The target was RNA polymerase subunit sigma-24 from Actinomycetes, possibly a single domain of it: MTPVPRQAGIVRDFKVALEAGDVEALVSLLDPGVTAIADGGGQVSTTLRPIEGAERGARSLLLLQDRLKDLTILERTINGQPGLIAQQDGVTVSVYAFEVAGDRITRIWAVRNPEKLRPWTTG

The starting design was a 77-residue minibinder: SNSGNEQSPPAEVLEDLARDGEYSEKEVREVVRFRFDGNSKEEVLKYLLSLEKVYGKKNPEFFKLLFKIYEEVKKEQ

In silico complex, binder last:
Amino acid sequence: MTPVPRQAGIVRDFKVALEAGDVEALVSLLDPGVTAIADGGGQVSTTLRPIEGAERGARSLLLLQDRLKDLTILERTINGQPGLIAQQDGVTVSVYAFEVAGDRITRIWAVRNPEKLRPWTTG
Amino acid sequence: SNSGNEQSPPAEVLEDLARDGEYSEKEVREVVRFRFDGNSKEEVLKYLLSLEKVYGKKNPEFFKLLFKIYEEVKKEQ
Repeated sequence: MTPVPRQAGIVRDFKVALEAGDVEALVSLLDPGVTAIADGGGQVSTTLRPIEGAERGARSLLLLQDRLKDLTILERTINGQPGLIAQQDGVTVSVYAFEVAGDRITRIWAVRNPEKLRPWTTG
Repeated sequence: SNSGNEQSPPAEVLEDLARDGEYSEKEVREVVRFRFDGNSKEEVLKYLLSLEKVYGKKNPEFFKLLFKIYEEVKKEQ
């Protein structure tokens, strides 16, 4: 299990890479078998394969991130672990939770579901 | 909403586009190409039809473009 201070460093590096749109930096932080998950509270289930792998994971998260403009990304504790929030005009529009093993991210949840975002929408 | 509908990031983008009705053709094409990665044309079509079932009345012009792009990307495979 990765200690919380080490996880915070990995999450901070992820934030920097994400803000830069730096695919290679993102890939360097991701486990080769990483899974990228998004939870937007959507109404359509998919039977398509999940996004797995460092390059696919990185590119898919940048695709999701590129939908939104003028975001401020902040480091926050999410479910007792280091994580990120993304804000647009002071309103939280996404929360990122991470699973880390060793020095690599093994799972990323991009939570965009309004019901789950309420704890962070006030600023 | 229903917390059991975990999706991939490209599925989230498609649902955002379908729900919001704000999109570019380039954006739609990019995400459709992403959906063909590792999935058959039949699987992709089934997913797109499911999306239309939910959002088709709200944003019908999006789905006209979506299925046009689906056919074009399918030919690239």

The site on the target comprised a strand around A38, a long loop from G40 to I51, and a helix bearing L63 and L64. Target arginines R49, R56, R59, R67 and R112 bordered these nonpolar surfaces. The binder's N-terminal loop met the strand, its first two helices lay against the target's helix and loop, and its third helix covered target V44 and L48.

Every structure and binding outcome described here was predicted by computation, and none was measured. Each step applied swaps to the best design so far, and position numbers refer to the binder.

## Step 1

The swaps were E to N at position 12, L to S at 17 and Y to H at 47. Binder E12 had formed a salt bridge with target R112, L17 had contacted target R67, and Y47 had covered target V44, T46 and L48. The variant ranked worse and was dropped. It could not be placed reliably, perhaps because the smaller polar side chains buried less surface.

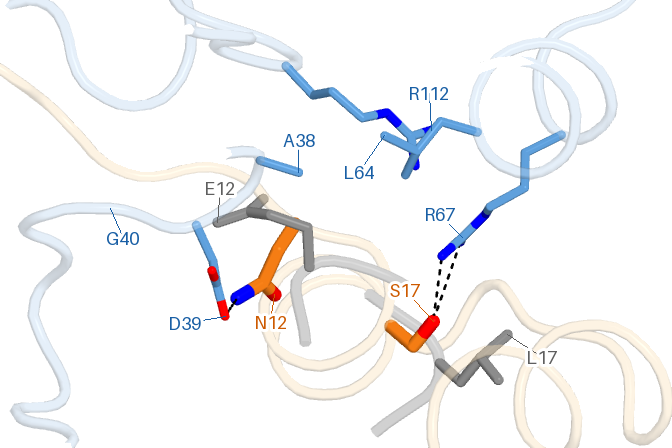
E to N at 12 and L to S at 17 near target R67 and R112, with old side chains gray, new ones orange and target residues blue. These views use one predicted model apiece and draw its polar contacts as dashes; a bond that most other predictions lack is treated as absent in the text.

## Step 2

This step changed E to R at position 12 and D to H at 16, where both acids had paired with target R112. The calculation disfavored the variant. No dependable pose emerged, but an arginine facing target R112 would plausibly be repelled.

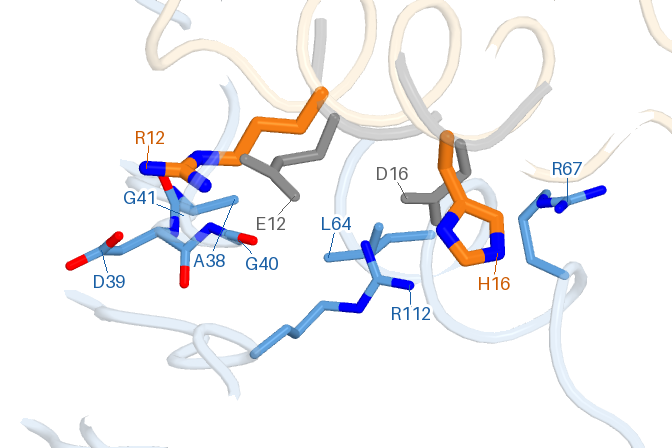
E to R at 12 and D to H at 16, overlaid on the earlier pose near target R67 and R112.

## Step 3

Next came D to T at position 20, D to E at 37 and G to D at 38. The aspartates had paired with target R67 and R56, respectively, and the glycine backbone had hydrogen-bonded to target R49. The modelled interface improved greatly, and all three swaps were carried forward.

Binder E37 now bridged target R56 and R59, D38 paired with target R56, and T20 hydrogen-bonded to target R67. A longer acid and an added negative charge probably suited this basic patch, although no swap was tested alone.

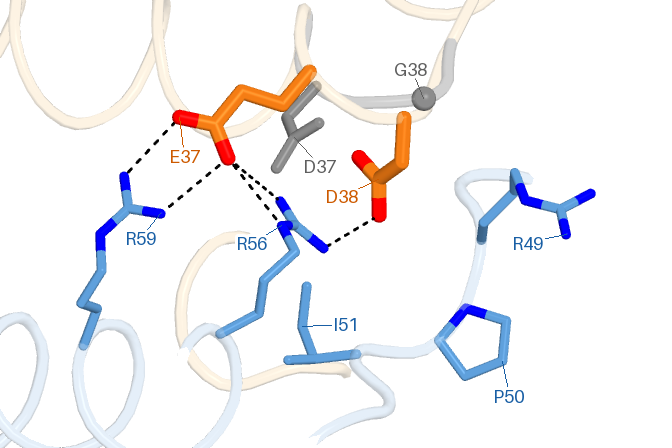
G to D at 38 and D to E at 37 with target R49, R56 and R59.

## Step 4

The swaps were Q to H at position 7, F to I at 34 and E to R at 37. Binder Q7 had hydrogen-bonded to target A38 and V44, F34 had nestled between the target's I51 and helix, and E37 had paired with target R56 and R59. The variant ranked far worse. Its placement was uncertain; charge reversal beside the arginines and loss of the ring were both plausible causes.

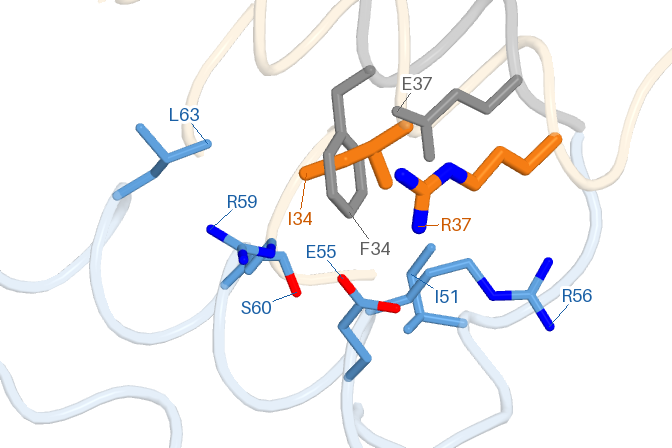
F to I at 34 and E to R at 37 with target I51, R56, R59 and L63.

## Step 5

This variant carried S to L at position 8, E to M at 30 and R to I at 35. Binder S8 and E30 had only grazed the target, while R35 had contacted target L48 and the R49 backbone. The swaps were predicted to improve binding and were kept.

Binder L8 lay against target L48, P50 and I51, I35 retained the contact with target L48, and M30 remained peripheral. Elsewhere, binder E43 gained a salt bridge with target R49. Better coverage of the target loop may have helped, but the credit could not be assigned to one swap.

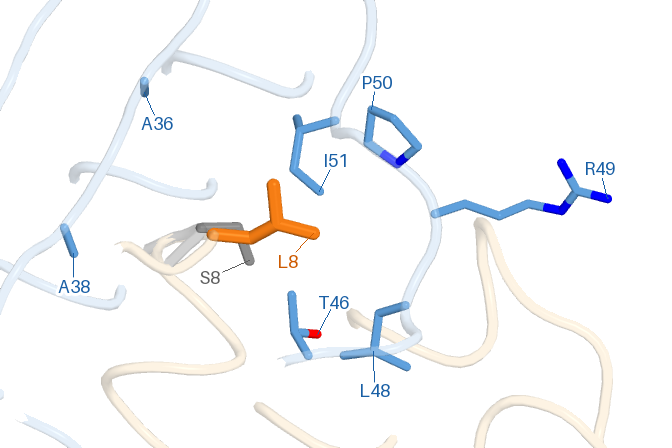
S to L at 8 with target L48, P50 and I51.

## Step 6

The swaps were D to H at position 16 and E to Q at 22. Binder D16 had bridged target R67 and R112, and the E22 backbone had hydrogen-bonded to target R67. The ranking was essentially unchanged, and neither swap was kept. Both new residues hydrogen-bonded to target R67, suggesting that the charge at 16 was dispensable.

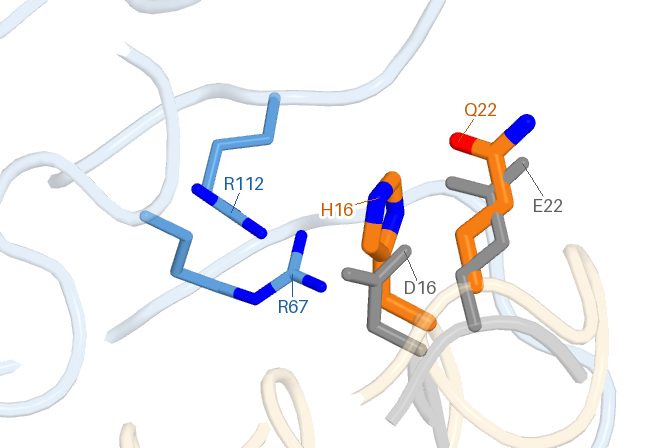
D to H at 16 and E to Q at 22 with target R67 and R112.

## Step 7

This step combined P to R at position 9, R to T at 19 and F to W at 34. Binder P9 had sat against target A36, S60 and L64, R19 had skirted the target loop, and F34 had lain between the target's I51 and helix. The calculation strongly disfavored the variant. It gave no reliable pose, possibly because arginine and tryptophan were too large for closely packed sites.

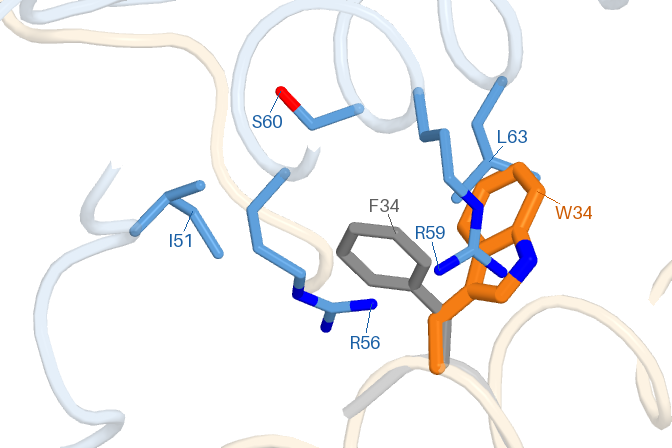
F to W at 34, overlaid on the earlier pose near target I51, R56 and L63.

## Step 8

The swaps were D to L at position 16 and E to R at 43. The aspartate had paired with target R67 and R112, and the glutamate with target R49. Predicted binding stayed about level, and the best design so far was retained. Binder L16 made only glancing contact, while R43 lay along target T47 to R49 and hydrogen-bonded to the T47 backbone, perhaps offsetting the lost salt bridges.

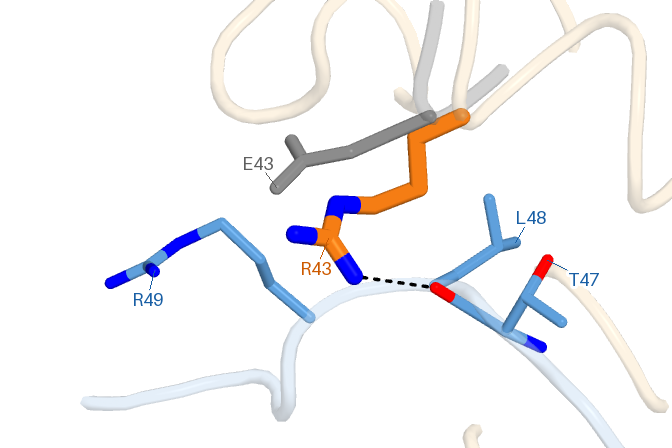
E to R at 43 with target T47, L48 and R49.

## Step 9

The variant changed E to W at position 12, D to E at 16 and E to R at 37. Binder E12 had paired with target R112, D16 with target R67 and R112, and E37 with target R56 and R59. It ranked far worse. With no trustworthy pose, crowding at 12 and repulsion at 37 remained conjectures.

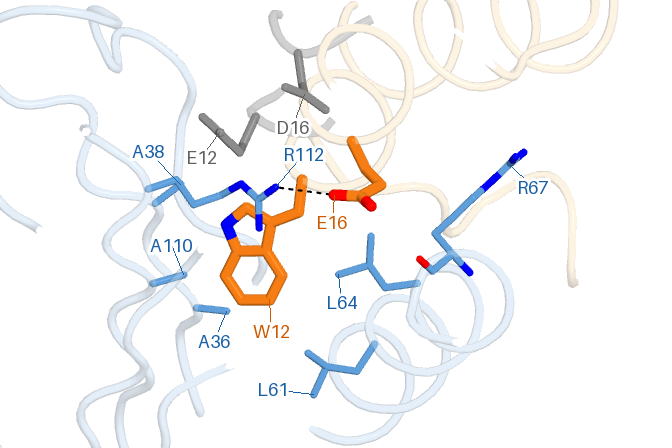
E to W at 12 and D to E at 16 with target A38, L64, R67 and R112.

## Step 10

The swaps were L to F at position 8, E to R at 15 and D to T at 16. Binder L8 had touched target L48, P50 and I51, E15 had hydrogen-bonded to the backbone of target Q43 and V44, and D16 had bridged target R67 and R112. The modelled interface deteriorated.

Binder F8 only brushed target I51, T16 had no stable partner, and R15 touched target G40 and V44 without the hydrogen bonds. Arginine cannot accept such bonds as glutamate does, which probably contributed.

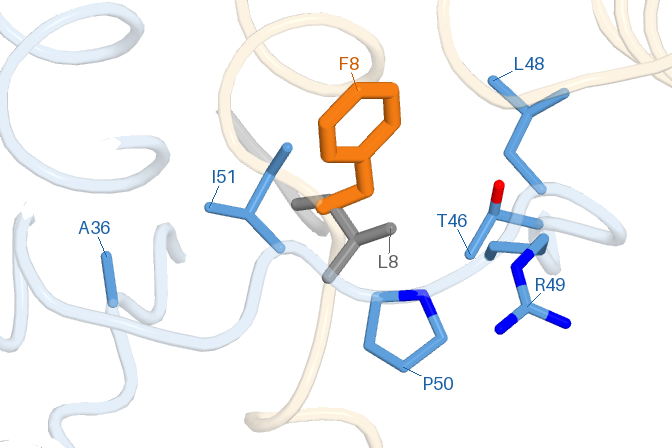
L to F at 8 with target L48, P50 and I51.

## Step 11

This step made P to S at position 10, E to L at 15 and D to E at 38. The old residues had engaged the target's I51, loop backbone and R56, respectively. The combination was predicted to impair binding severely. No pose was dependable, although leucine's inability to make glutamate's hydrogen bonds offered one explanation.

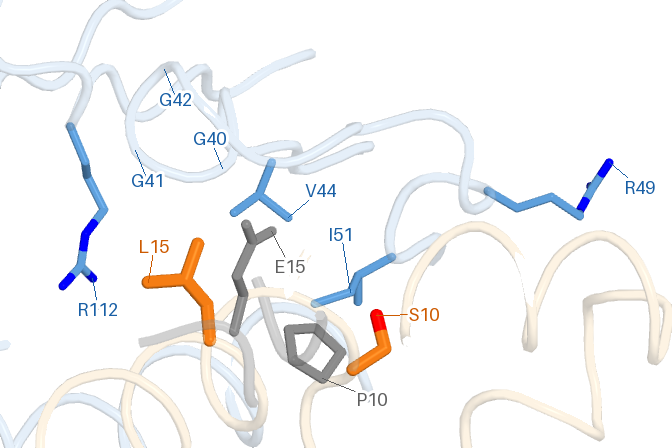
E to L at 15 and P to S at 10 with target G42, V44 and I51.

## Step 12

The swaps were A to R at position 11, R to Q at 19 and F to Q at 34. Binder A11 and R19 had scarcely reached the target, whereas F34 had contacted target I51, R56, R59, S60 and L63. The variant ranked far worse. It could not be placed with confidence, and loss of the aromatic packing was a likely, though not isolated, cause.

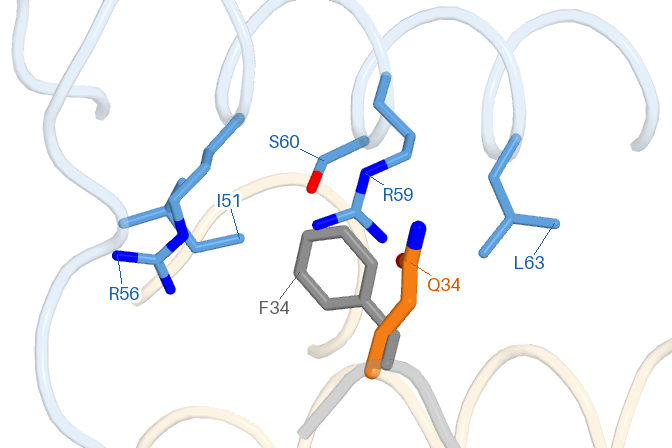
F to Q at 34 with target I51, R56, R59, S60 and L63.

## Step 13

Here the changes were L to V at position 8, E to F at 12 and L to M at 51. Binder L8 had touched target L48, P50 and I51, E12 had paired with target R112, and L51 had covered target V44. The calculation disfavored the set.

Binder V8 fell short of target L48, while M51 still met target V44. Binder F12 lay against target A38, L64 and R112, where a rigid ring may have fitted less well than a flexible chain.

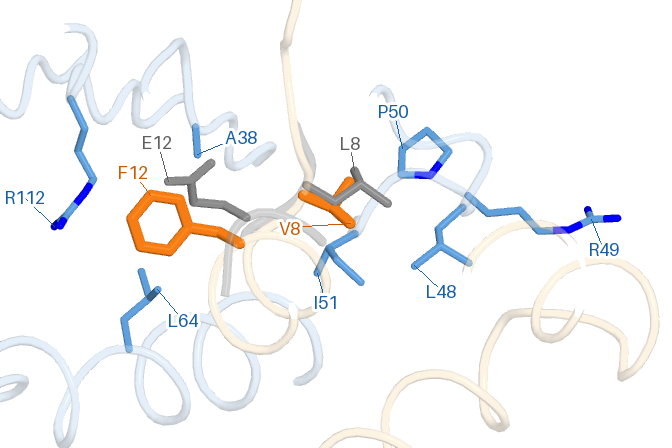
L to V at 8 and E to F at 12 with target A38, L48, I51, L64 and R112.

## Step 14

The swaps were E to K at position 12 and D to R at 16. Both acids had paired with target R112, and the aspartate also with target R67. The modelled interface deteriorated sharply. Binder K12 made almost no contact, and R16 sat close to those arginines, making charge repulsion the likely reason.

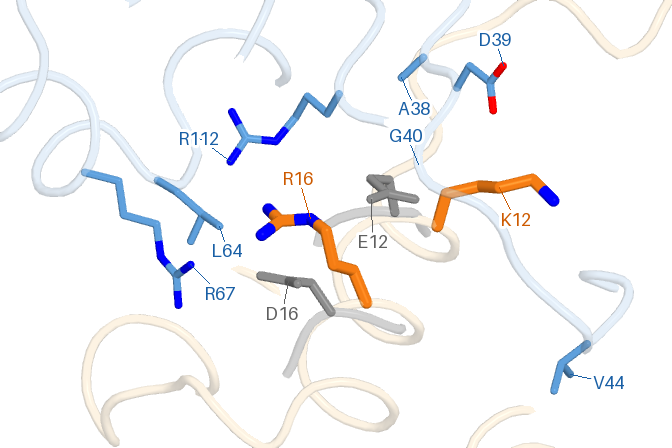
E to K at 12 and D to R at 16 with target V44, R67 and R112.

## Step 15

This variant carried L to K at position 17 and M to F at 30. The leucine had rested on target R67, and the methionine had grazed target L63. It ranked far worse. Binder F30 contacted target L63, but K17 found no steady partner, and binder E22 lost its hydrogen bond to target R67. A positive charge beside that arginine was probably unfavorable.

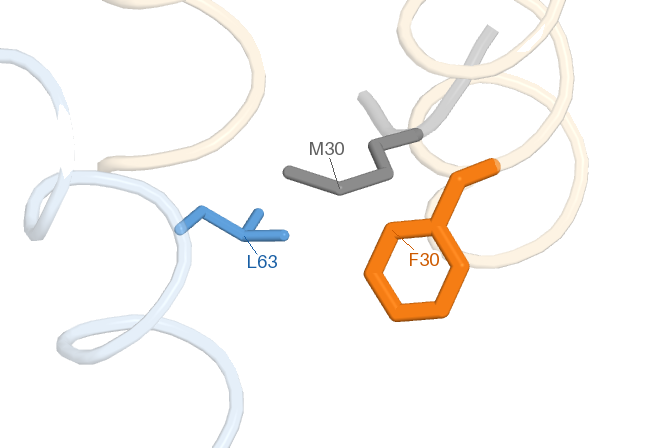
M to F at 30 with target L63.

## Step 16

The swaps were E to F at position 6 and E to Y at 43. Binder E6 had lain against target I37, and E43 had paired with target R49. They were predicted to impair binding greatly. The binder shifted, leaving F6 without stable contact and Y43 against target T46 and T47. The contacts did not reveal which swap drove the movement.

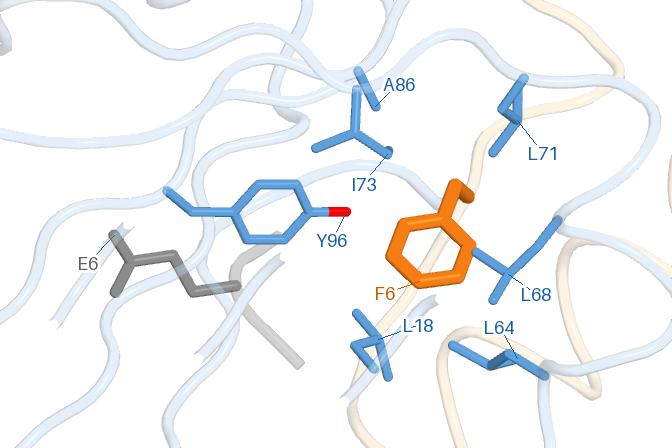
E to F at 6, with the earlier binder overlaid on the variant's model and target L64, L68 and Y96 drawn.

## Step 17

This step combined L to Y at position 8, E to D at 27 and V to I at 54. The old residues had contacted the target around P50, R67 and V44, respectively. The variant was strongly disfavored by the calculation.

Each new residue kept its predecessor's partners, so local contacts explained little. Binder P9 and E12 both lost contact with target L64, however, suggesting that the first helix had been nudged, perhaps by the tyrosine.

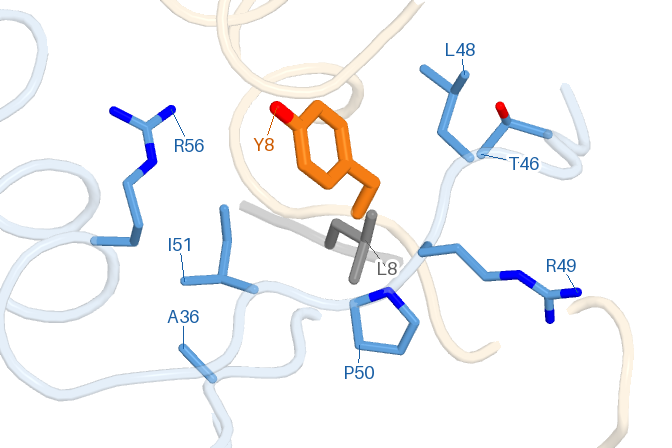
L to Y at 8 with target L48, R49, P50 and I51.

## Step 18

The swaps were E to M at position 12, R to K at 19 and S to N at 50. Binder E12 had touched target A38 and L64 and paired with target R112; the others had been marginal. The variant ranked about the same and was not kept. Binder M12 fitted against target A38, G40, L64 and R112, so flexible nonpolar packing apparently could replace the salt bridge.

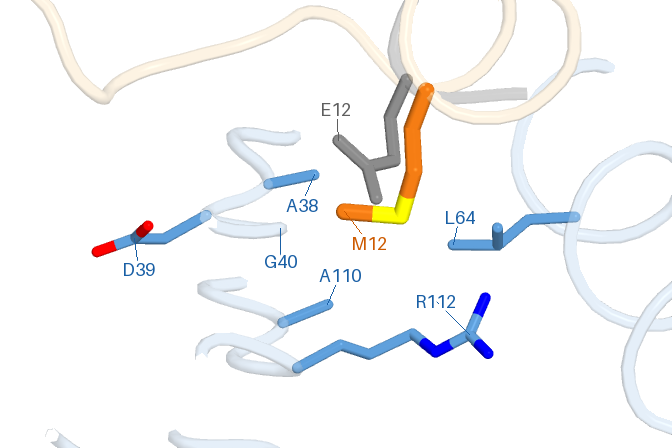
E to M at 12 with target A38, G40, L64 and R112.

## Step 19

The swaps were L to S at position 8 and L to M at 17. Binder L8 had touched target L48, P50 and I51, and L17 had rested on target R67. The modelled interface improved, and both swaps were kept.

Binder M17 stayed against target R67 and S8 made only light contact, while binder Q7 and P9 gained contacts with target T46 and I51, respectively. Serine may have let its neighbors settle, or methionine may have fitted the arginine better. Leucine at 8 evidently was not required.

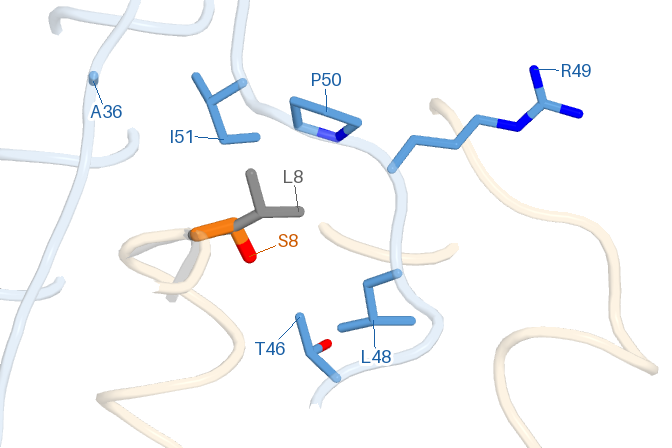
L to S at 8 with target T46, L48, P50 and I51.

## Final design and preferences of the site

The design from step 19 was the best overall and ranked far better than the start: SNSGNEQSPPAEVLEDMARTGEYSEKEVRMVVRFIFEDNSKEEVLKYLLSLEKVYGKKNPEFFKLLFKIYEEVKKEQ

It carried M17, T20, M30, I35, E37 and D38, with position 8 back at its starting serine.

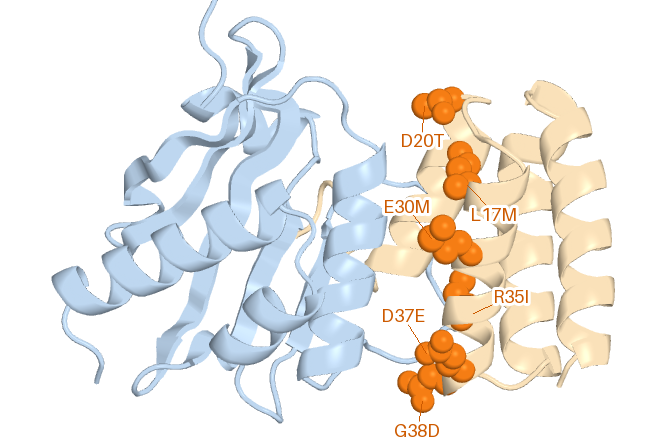
The final complex, with the target pale blue, the binder pale orange and side chains that differ from the start as orange spheres.

The predictions favored a closely fitted nonpolar center, formed by binder P9, P10, V13 and F34, with acids facing the surrounding arginines. The largest gain included E37 and D38 opposite target R56 and R59, while binder E27 and E43 paired with target R67 and R49. Binder E15 hydrogen-bonded to the target loop, whose V44 and L48 were covered by binder I35, Y47, L51 and V54.

Position 12 accepted flexible glutamate or methionine, 16 tolerated histidine or leucine as well as aspartate, 17 suited leucine or methionine, and 8 suited serine or leucine. The calculation disfavored variants with positive charge at 12, 15, 16, 17 or 37, aromatic rings at 6, 8 or 12, or replacements for binder P9, P10 or F34. Because swaps always came in groups, these preferences remained inferences.